# Substitutions in a minibinder against a DUF433 domain-containing protein

The target is a DUF433 domain-containing protein from Cyanobacteriota.

Target sequence: MREARIRNTRIPVWTLVAYRQQGAPDEELLANYPGLTAEDLSAAWHYYEQNPEQIDREIAQDDLV

Starting binder sequence: SERELRRAKERARKLVRTILRDMKELGPTPTAVANAAKRLALIFRGVAEDPVRVVIEILEEFAERADPETRRDIELLISAVERLQ

Here is the predicted structure of the unmutated complex.
């Protein structure tokens, strides 16, 4: 996997963006992933701002295993 | 309308793929599964008469094509959706 991930976690940025686009607020995401911080979310949102086409592509991919 | 429902189903299927990958990669907590179930049902608020039933039907479609491990994850998500009622 060559997906960008939150530092010190295995959580891909595209996953957080996908949930956010479906309406999940930051506090819900923090509850879903123990150890994730508000600073991590801010970094994820900044990464998306700098790499929108990459993240949009990753969200659109068929990841069925 | 039928058009709105069709669009909502496309959004829901996309979200289901995200949830299933997340469960497989990270083994999400009961809290994460419950919140995922809520997000799926919310897609159909104001669009479907019975959001929970529509979500379960979509999840069953995924289960038909899934390997045994993924099917087990889908069953957990179905149970969480049923608890929304």
């Amino acid at each position: 996997m060559r997906e960008a991930r939150i530092r010190n976690t295995r959580i891909p940025v595209w996953t957080l963006v996908a949930y956010r686009q479906q309406g999940a607020p930051d506090e819900e995401l923090l509850a879903n992933y123990p150890g994730l911080t508000a600073e991590d979310l801010s970094a994820a949102w900044h990464y998306y701002e700098q790499n929108p086409e990459q993240i949009d592509r990753e969200i659109a991919q068929d990841d069925l295993v | 309308s039928e058009r709105e429902l069709r669009r909502a189903k496309e959004r829901a299927r996309k979200l289901v793929r995200t949830i299933l990958r997340d469960m497989k990669e990270l083994g999400p907590t009961p809290t994460a599964v419950a919140n995922a179930a809520k997000r799926l049902a919310l897609i159909f608020r104001g669009v479907a008469e019975d959001p929970v039933r529509v979500v379960i039907e979509i999840l069953e479609e995924f289960a038909e094509r899934a390997d045994p491990e993924t099917r087990r994850d889908i069953e957990l998500l179905i149970s969480a959706v049923e608890r929304l009622q």

Every structure and every effect on binding described here is predicted by computation rather than measured.

## Candidate 1: R11Q

R11Q, in binder helix 1, ranks better than the starting design and becomes the baseline. Arginine hydrogen-bonds to target Q22; glutamine keeps that bond and also rests against the same residue, suggesting a closer fit for the shorter, neutral side chain. Elsewhere, binder E25 gains a salt bridge to target R5.

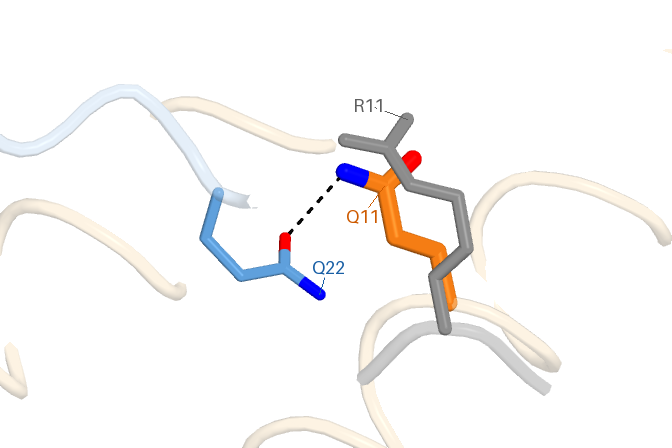
R11Q beside target Q22, with the old side chain in gray, the new one in orange and the target in blue. In every panel, a dashed line is a polar contact in that particular model; a bond that most other predictions lack is treated as absent in the text.

## Candidate 2: R17S and D22N

With R17S and D22N in helix 1, the modelled interface deteriorates, and the baseline stands. Binder R17 lies against target D62, which serine hardly reaches. Binder D22 fits against target T15, Y19 and Y33 and hydrogen-bonds to both tyrosines, whereas asparagine only grazes these residues. A carboxylate probably suits the tyrosine hydroxyls better than an amide, although either substitution could contribute to the decline.

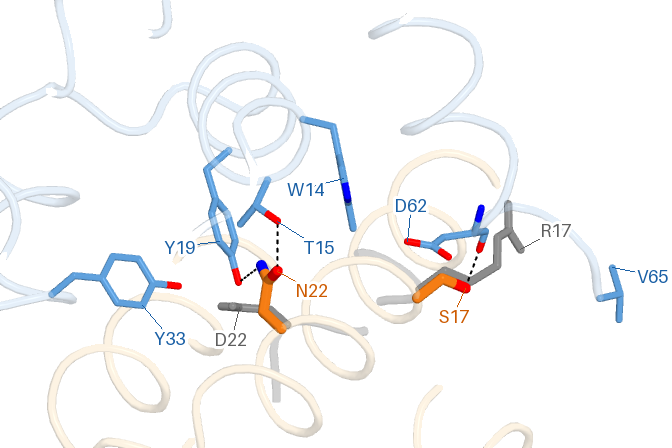
R17S and D22N with target T15, Y19, Y33 and D62.

## Candidate 3: E25Q and T31V

Combining E25Q in helix 1 with T31V in helix 2 ranks higher, and both are carried forward. Binder position 25 gives up its salt bridge to target R5, keeps its backbone hydrogen bond to target R10 and gains contact with target P12. Valine meets target A31 as threonine does, and may better match that nonpolar side chain. The gain belongs to the pair, and comes although binder R17, T18 and R39 lose packing against target D62, W14 and G23, respectively.

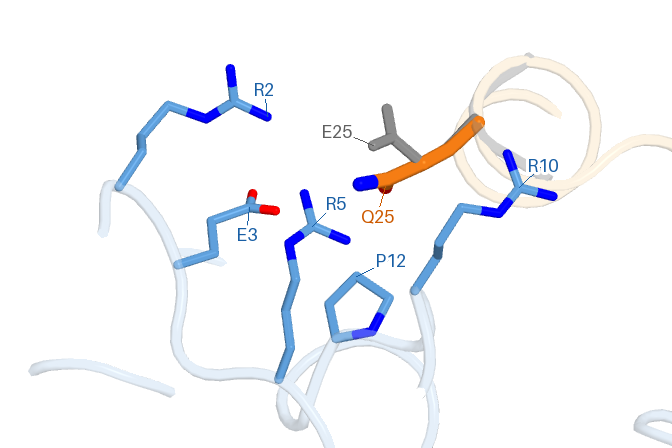
E25Q with target R5, R10 and P12 among the surrounding residues.

## Candidate 4: R7E

R7E in helix 1 leaves the ranking essentially unchanged and is not retained. Neither side chain makes lasting contact with the target, which probably explains why the charge reversal is tolerated.

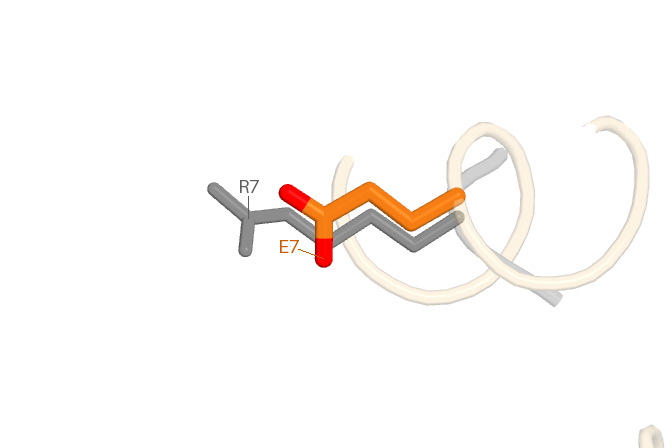
R7E, with no target residue near enough to be shown.

## Candidate 5: M23F and L42E

M23F in helix 1 and L42E in helix 2 are together predicted to stabilize the complex, and both enter the baseline. Neither original residue steadily engages the target; the new phenylalanine only brushes target Y19, and the glutamate finds no stable partner there. Elsewhere, binder R21 gains packing with target L64 and binder R39 with target G23, while binder Q11 loses its packing with target Q22. Direct contacts do not explain the gain, which may reflect a subtle adjustment of the helices.

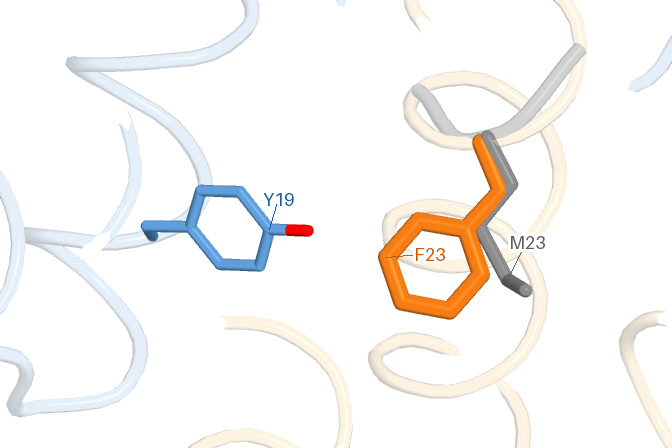
M23F beside target Y19.

## Candidate 6: Q25E and L26N

The neighbouring helix 1 substitutions Q25E and L26N rank far worse and are discarded. Binder L26 nestles against target R10, I11 and Y33, but asparagine retains only I11, as might be expected of a polar group on a largely nonpolar surface. Glutamate at binder position 25 recovers the salt bridge to target R5, yet sits near the like charge of target E3 and lacks glutamine's contacts with target R10 and P12. Binder R21 also parts from target L64. Both lost packing and charge repulsion may contribute.

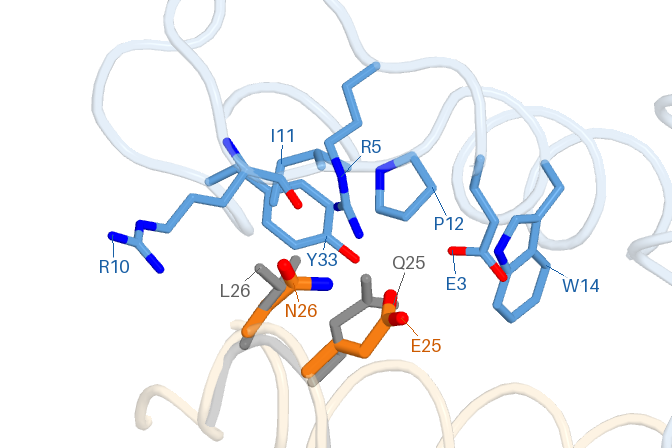
Q25E and L26N with target E3, R5, R10, I11, P12 and Y33.

## Candidate 7: K14L and D22N

The modelled interface deteriorates sharply with K14L and D22N in helix 1, so neither is kept. Leucine settles against target I59, which lysine only skims. Asparagine still touches target T15 and Y33, but hydrogen-bonds to T15 in place of the tyrosines. Binder R21 loses its hydrogen bonds to the backbone of target E58, I59 and Q61. New contacts, including a salt bridge from binder R21 to target E3, apparently fail to compensate. This second decline involving D22N suggests a preference for aspartate without isolating it.

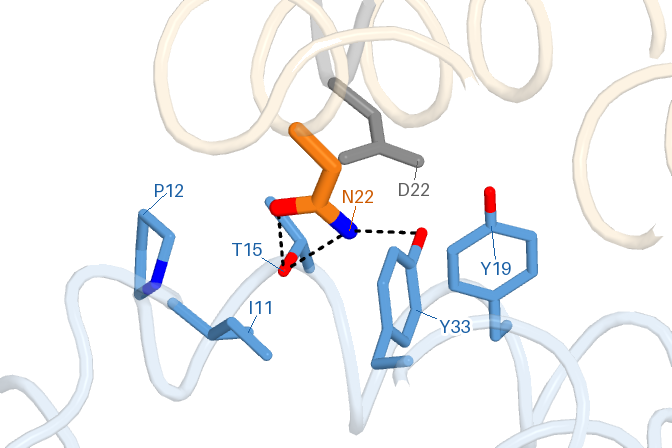
D22N among target I11, P12, T15, Y19 and Y33.

## Candidate 8: R39K

R39K in helix 2 ranks far lower, leaving the baseline in place. Binder R39 forms a salt bridge with target E28, hydrogen-bonds to the backbone of target G23 and lies along G23, A24 and E28. With lysine, the binder cannot be placed reliably on the target, so the new contacts are unknown. Because the charge is conserved, the likely requirement is arginine's longer reach and flat guanidinium group, which can engage a carboxylate and a backbone carbonyl at once.

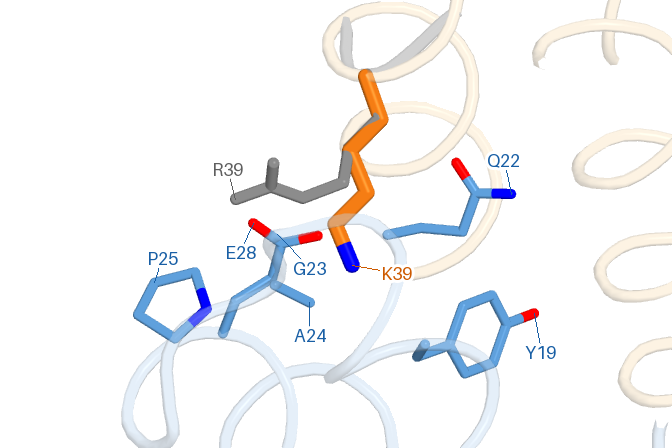
R39K overlaid on the baseline pose, near target G23, A24 and E28.

## Candidate 9: L15H and D22Y

L15H with D22Y, both in helix 1, is predicted to destabilize the complex strongly and is dropped. Binder L15 contacts target Y19 and Q22, whereas histidine keeps only Q22. The new tyrosine preserves aspartate's packing with target T15, Y19 and Y33 but not its hydrogen bonds. The binder shifts, perhaps to accommodate the ring: its Q11 loses the bond to target Q22, and its R21 loses those to the backbone of target E58 and I59. New links from binder R21 to target D62 and from binder T29 to the backbone of target N32 appear to be poor replacements.

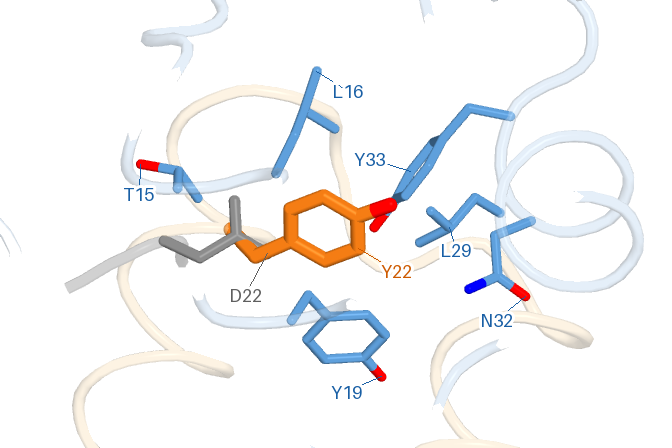
D22Y with target T15, Y19, N32 and Y33.

## Candidate 10: E75R

With E75R in helix 4, the design ranks about the same, and the baseline keeps glutamate. Neither residue has a persistent target contact, so charge at this position seems to matter little to the modelled interface.

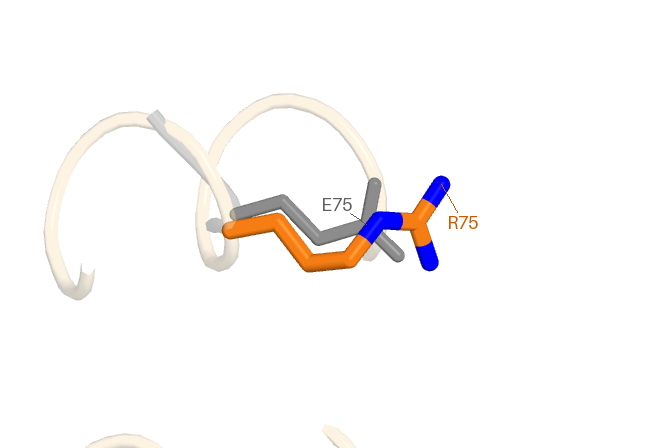
E75R, which has no target residue close enough to draw.

## Candidate 11: L15I

L15I in helix 1 ranks level with the baseline and is not adopted. Isoleucine retains leucine's contact with target Q22 but not with target Y19. Binder T18 takes over from binder Q11 in hydrogen-bonding to target Q22, while packing is gained between binder R21 and target D63 and lost between binder R39 and target G23. These exchanges may offset each other, allowing another aliphatic residue of the same size.

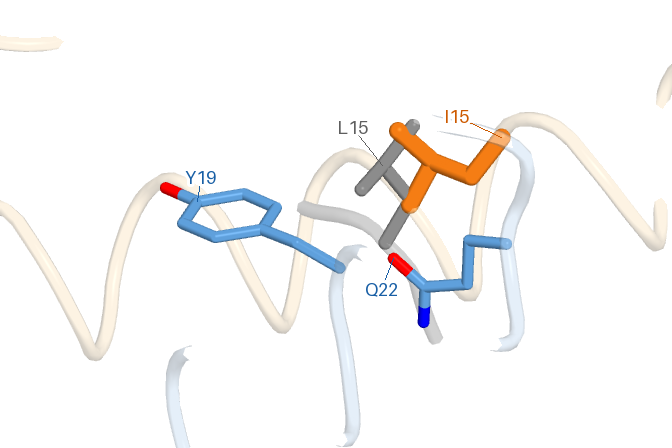
L15I beside target Y19 and Q22.

## Candidate 12: L26A

On its own, L26A in helix 1 ranks much worse, and leucine stays. Its packing against target R10, I11 and Y33 dwindles to a glancing contact with Y33, and neighbouring binder Q25 loses its backbone hydrogen bond to target R10. A methyl group appears too small to cover this patch or hold the adjoining binder backbone against the target loop.

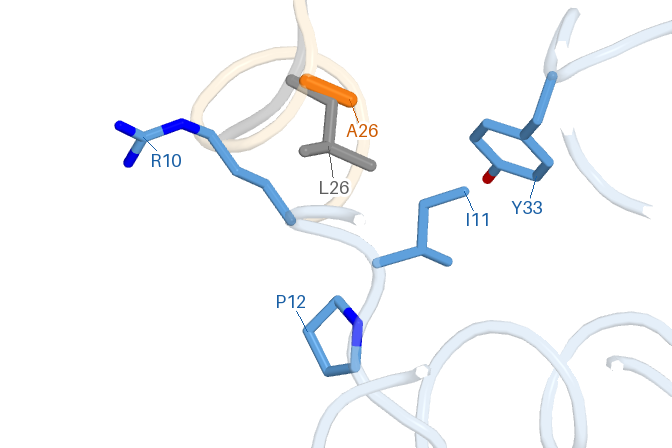
L26A with target R10, I11, P12 and Y33.

## Candidate 13: Q11R and K14E

Q11R and K14E in helix 1 make no appreciable difference to the ranking and are not carried forward. The hydrogen bond from binder Q11 to target Q22 gives way to a faint contact, and binder position 14 remains marginal with either charge. Binder R17 gains a hydrogen bond to the backbone of target Q61, and binder R21 gains packing with target D63. These may balance the weaker contact at binder position 11 and the loss of packing between binder R39 and target G23.

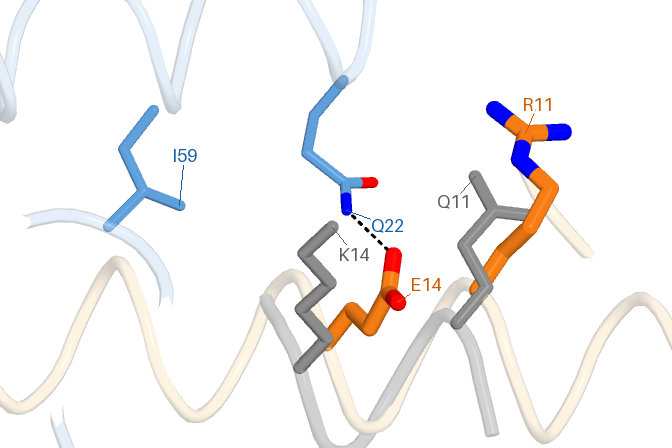
Q11R and K14E with target Q22 and I59.

## Candidate 14: Q25N

The modelled interface improves with Q25N in helix 1, which becomes part of the baseline. Glutamine contacts target P12 and bonds through its backbone to target R10, whereas the shorter asparagine only brushes both. The contacts therefore do not account for the improvement.

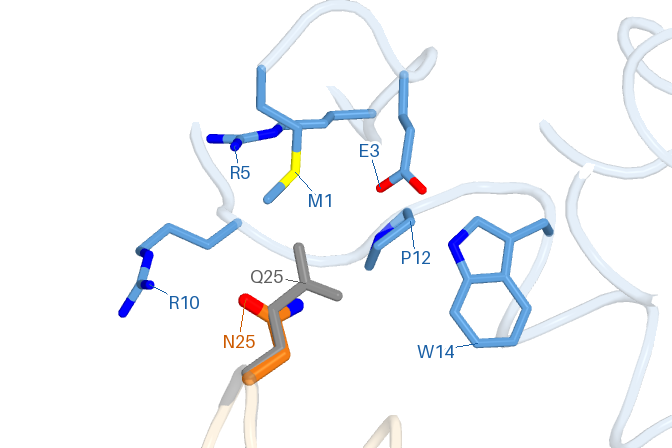
Q25N with target E3, R5, R10 and P12.

## Candidate 15: R21N and R39Y

Pairing R21N in helix 1 with R39Y in helix 2 ranks far lower, and both arginines are retained. In the baseline, binder R21 rests against target W14, Q61 and L64, bonds to the backbone of target E58, I59 and Q61, and forms a salt bridge with target D63. Binder R39 links target G23 and E28. The candidate has no trustworthy binding arrangement from which to read contacts. Neither replacement offers arginine's charge or array of hydrogen-bond donors, a plausible cause, though their separate effects are unresolved.

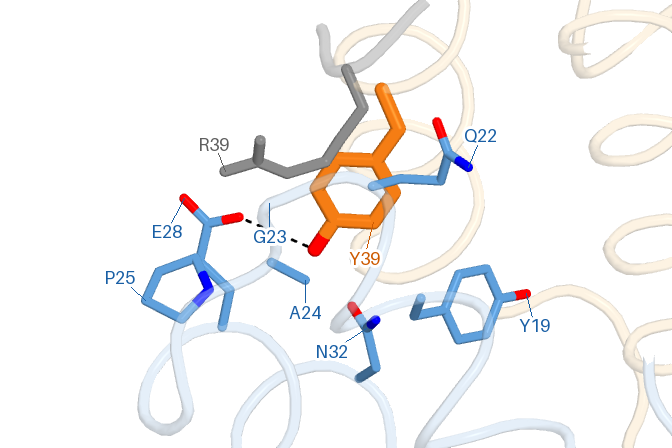
R39Y with target Y19, G23, A24 and E28.

## Candidate 16: L15K and I43Y

A large destabilization is predicted for L15K in helix 1 with I43Y in helix 2, so the baseline holds. Binder L15 sits against target Y19 and Q22, while binder I43 scarcely reaches that glutamine. The substituted binder's placement is too uncertain to assign contacts. Putting a charge into a packed site, crowding it with a larger ring, or both could be responsible.

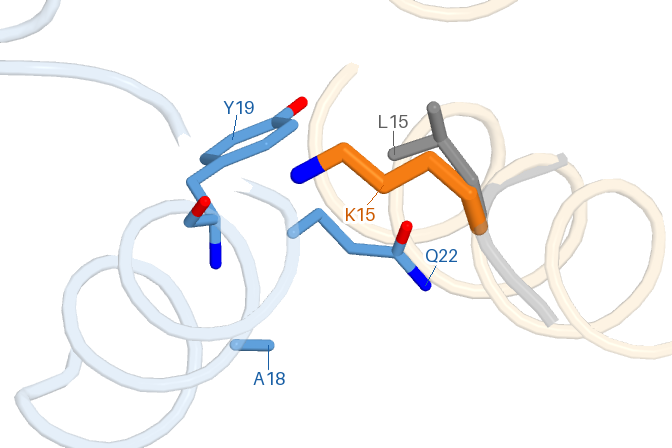
L15K superimposed on the baseline pose, with target A18, Y19 and Q22.

## Candidate 17: Q11R and L26I

Q11R together with L26I, both in helix 1, ranks worse and is set aside. Arginine keeps glutamine's hydrogen bonds to target Q22 and adds a bond to that residue's backbone. Isoleucine, like leucine, meets target R10, I11 and Y33, and binder N25 gains a hydrogen bond to the backbone of target R10. The decline is not evident from these contacts and cannot be assigned to either substitution.

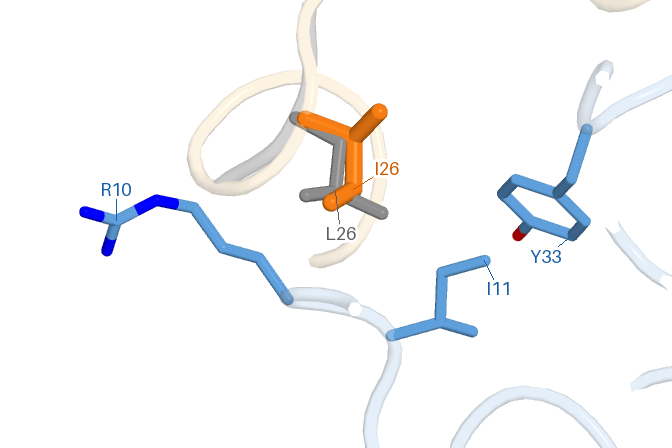
L26I with target R10, I11 and Y33.

## Candidate 18: K14T and A32I

With K14T in helix 1 and A32I in helix 2, the modelled interface deteriorates, and neither is kept. Threonine, like lysine, stays at the fringe of the interface. Isoleucine extends alanine's contact with target N32 to target Y33, and binder R21 gains packing with target D63. However, binder D22 loses packing with target Y33, as does binder I19 with target Y19. The added bulk may disturb the fit around the tyrosines, although A32I is not tested alone.

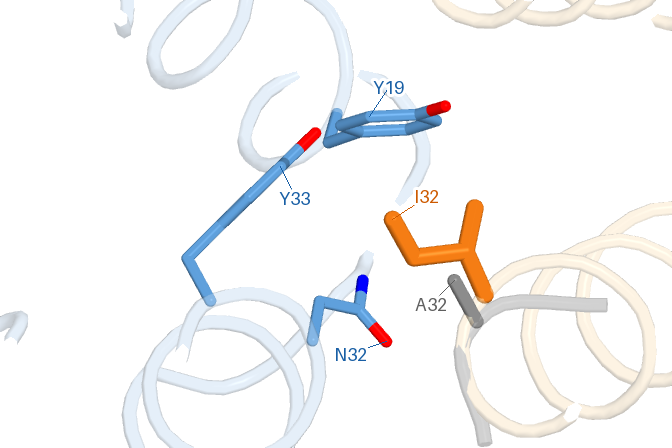
A32I beside target Y19, N32 and Y33.

## Final design: R11Q, M23F, E25N, T31V and L42E

Candidate 14 is the best design overall. It ranks far better than the starting design, and its interface is predicted with confidence.

Final binder sequence: SERELRRAKEQARKLVRTILRDFKNLGPTPVAVANAAKRLAEIFRGVAEDPVRVVIEILEEFAERADPETRRDIELLISAVERLQ

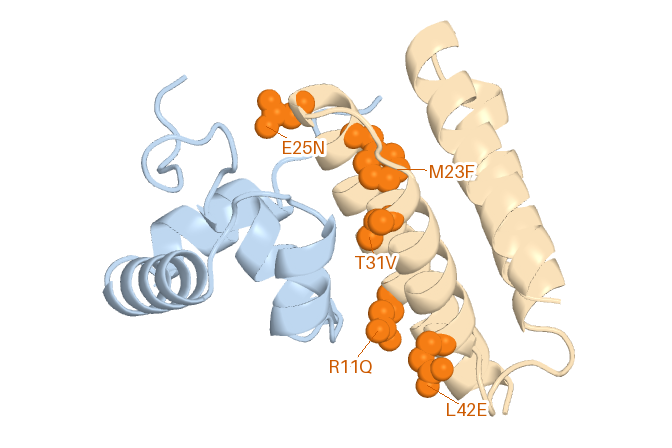
The final complex, with the target in pale blue, the binder in pale orange and side chains that differ from the start as orange spheres.

## What the predictions favor

The predictions favor keeping the central contacts of binder helices 1 and 2 while adjusting their margins. The clearest preferences, each supported by a single substitution, are arginine at binder position 39, bridging target E28 and the G23 backbone, and leucine at position 26, covering target R10, I11 and Y33. Contacts and paired substitutions also support binder D22 as an acceptor for the hydroxyls of target Y19 and Y33, and binder R21 as a donor to the backbone around target E58 to Q61. Binder position 15 accepts leucine or isoleucine.

At the binder's margins, the neutral amides Q11 and N25 are favored. Its V31, F23 and E42 belong to higher-ranking pairs, so their individual value is unknown, and positions 7 and 75 tolerate charge reversal.

The predictions argue against replacing binder R39, even with lysine, and against shrinking L26. On the less direct evidence of paired substitutions, they also disfavor replacing R21 or D22, placing polar residues at 15 or 26, and adding bulk at 32.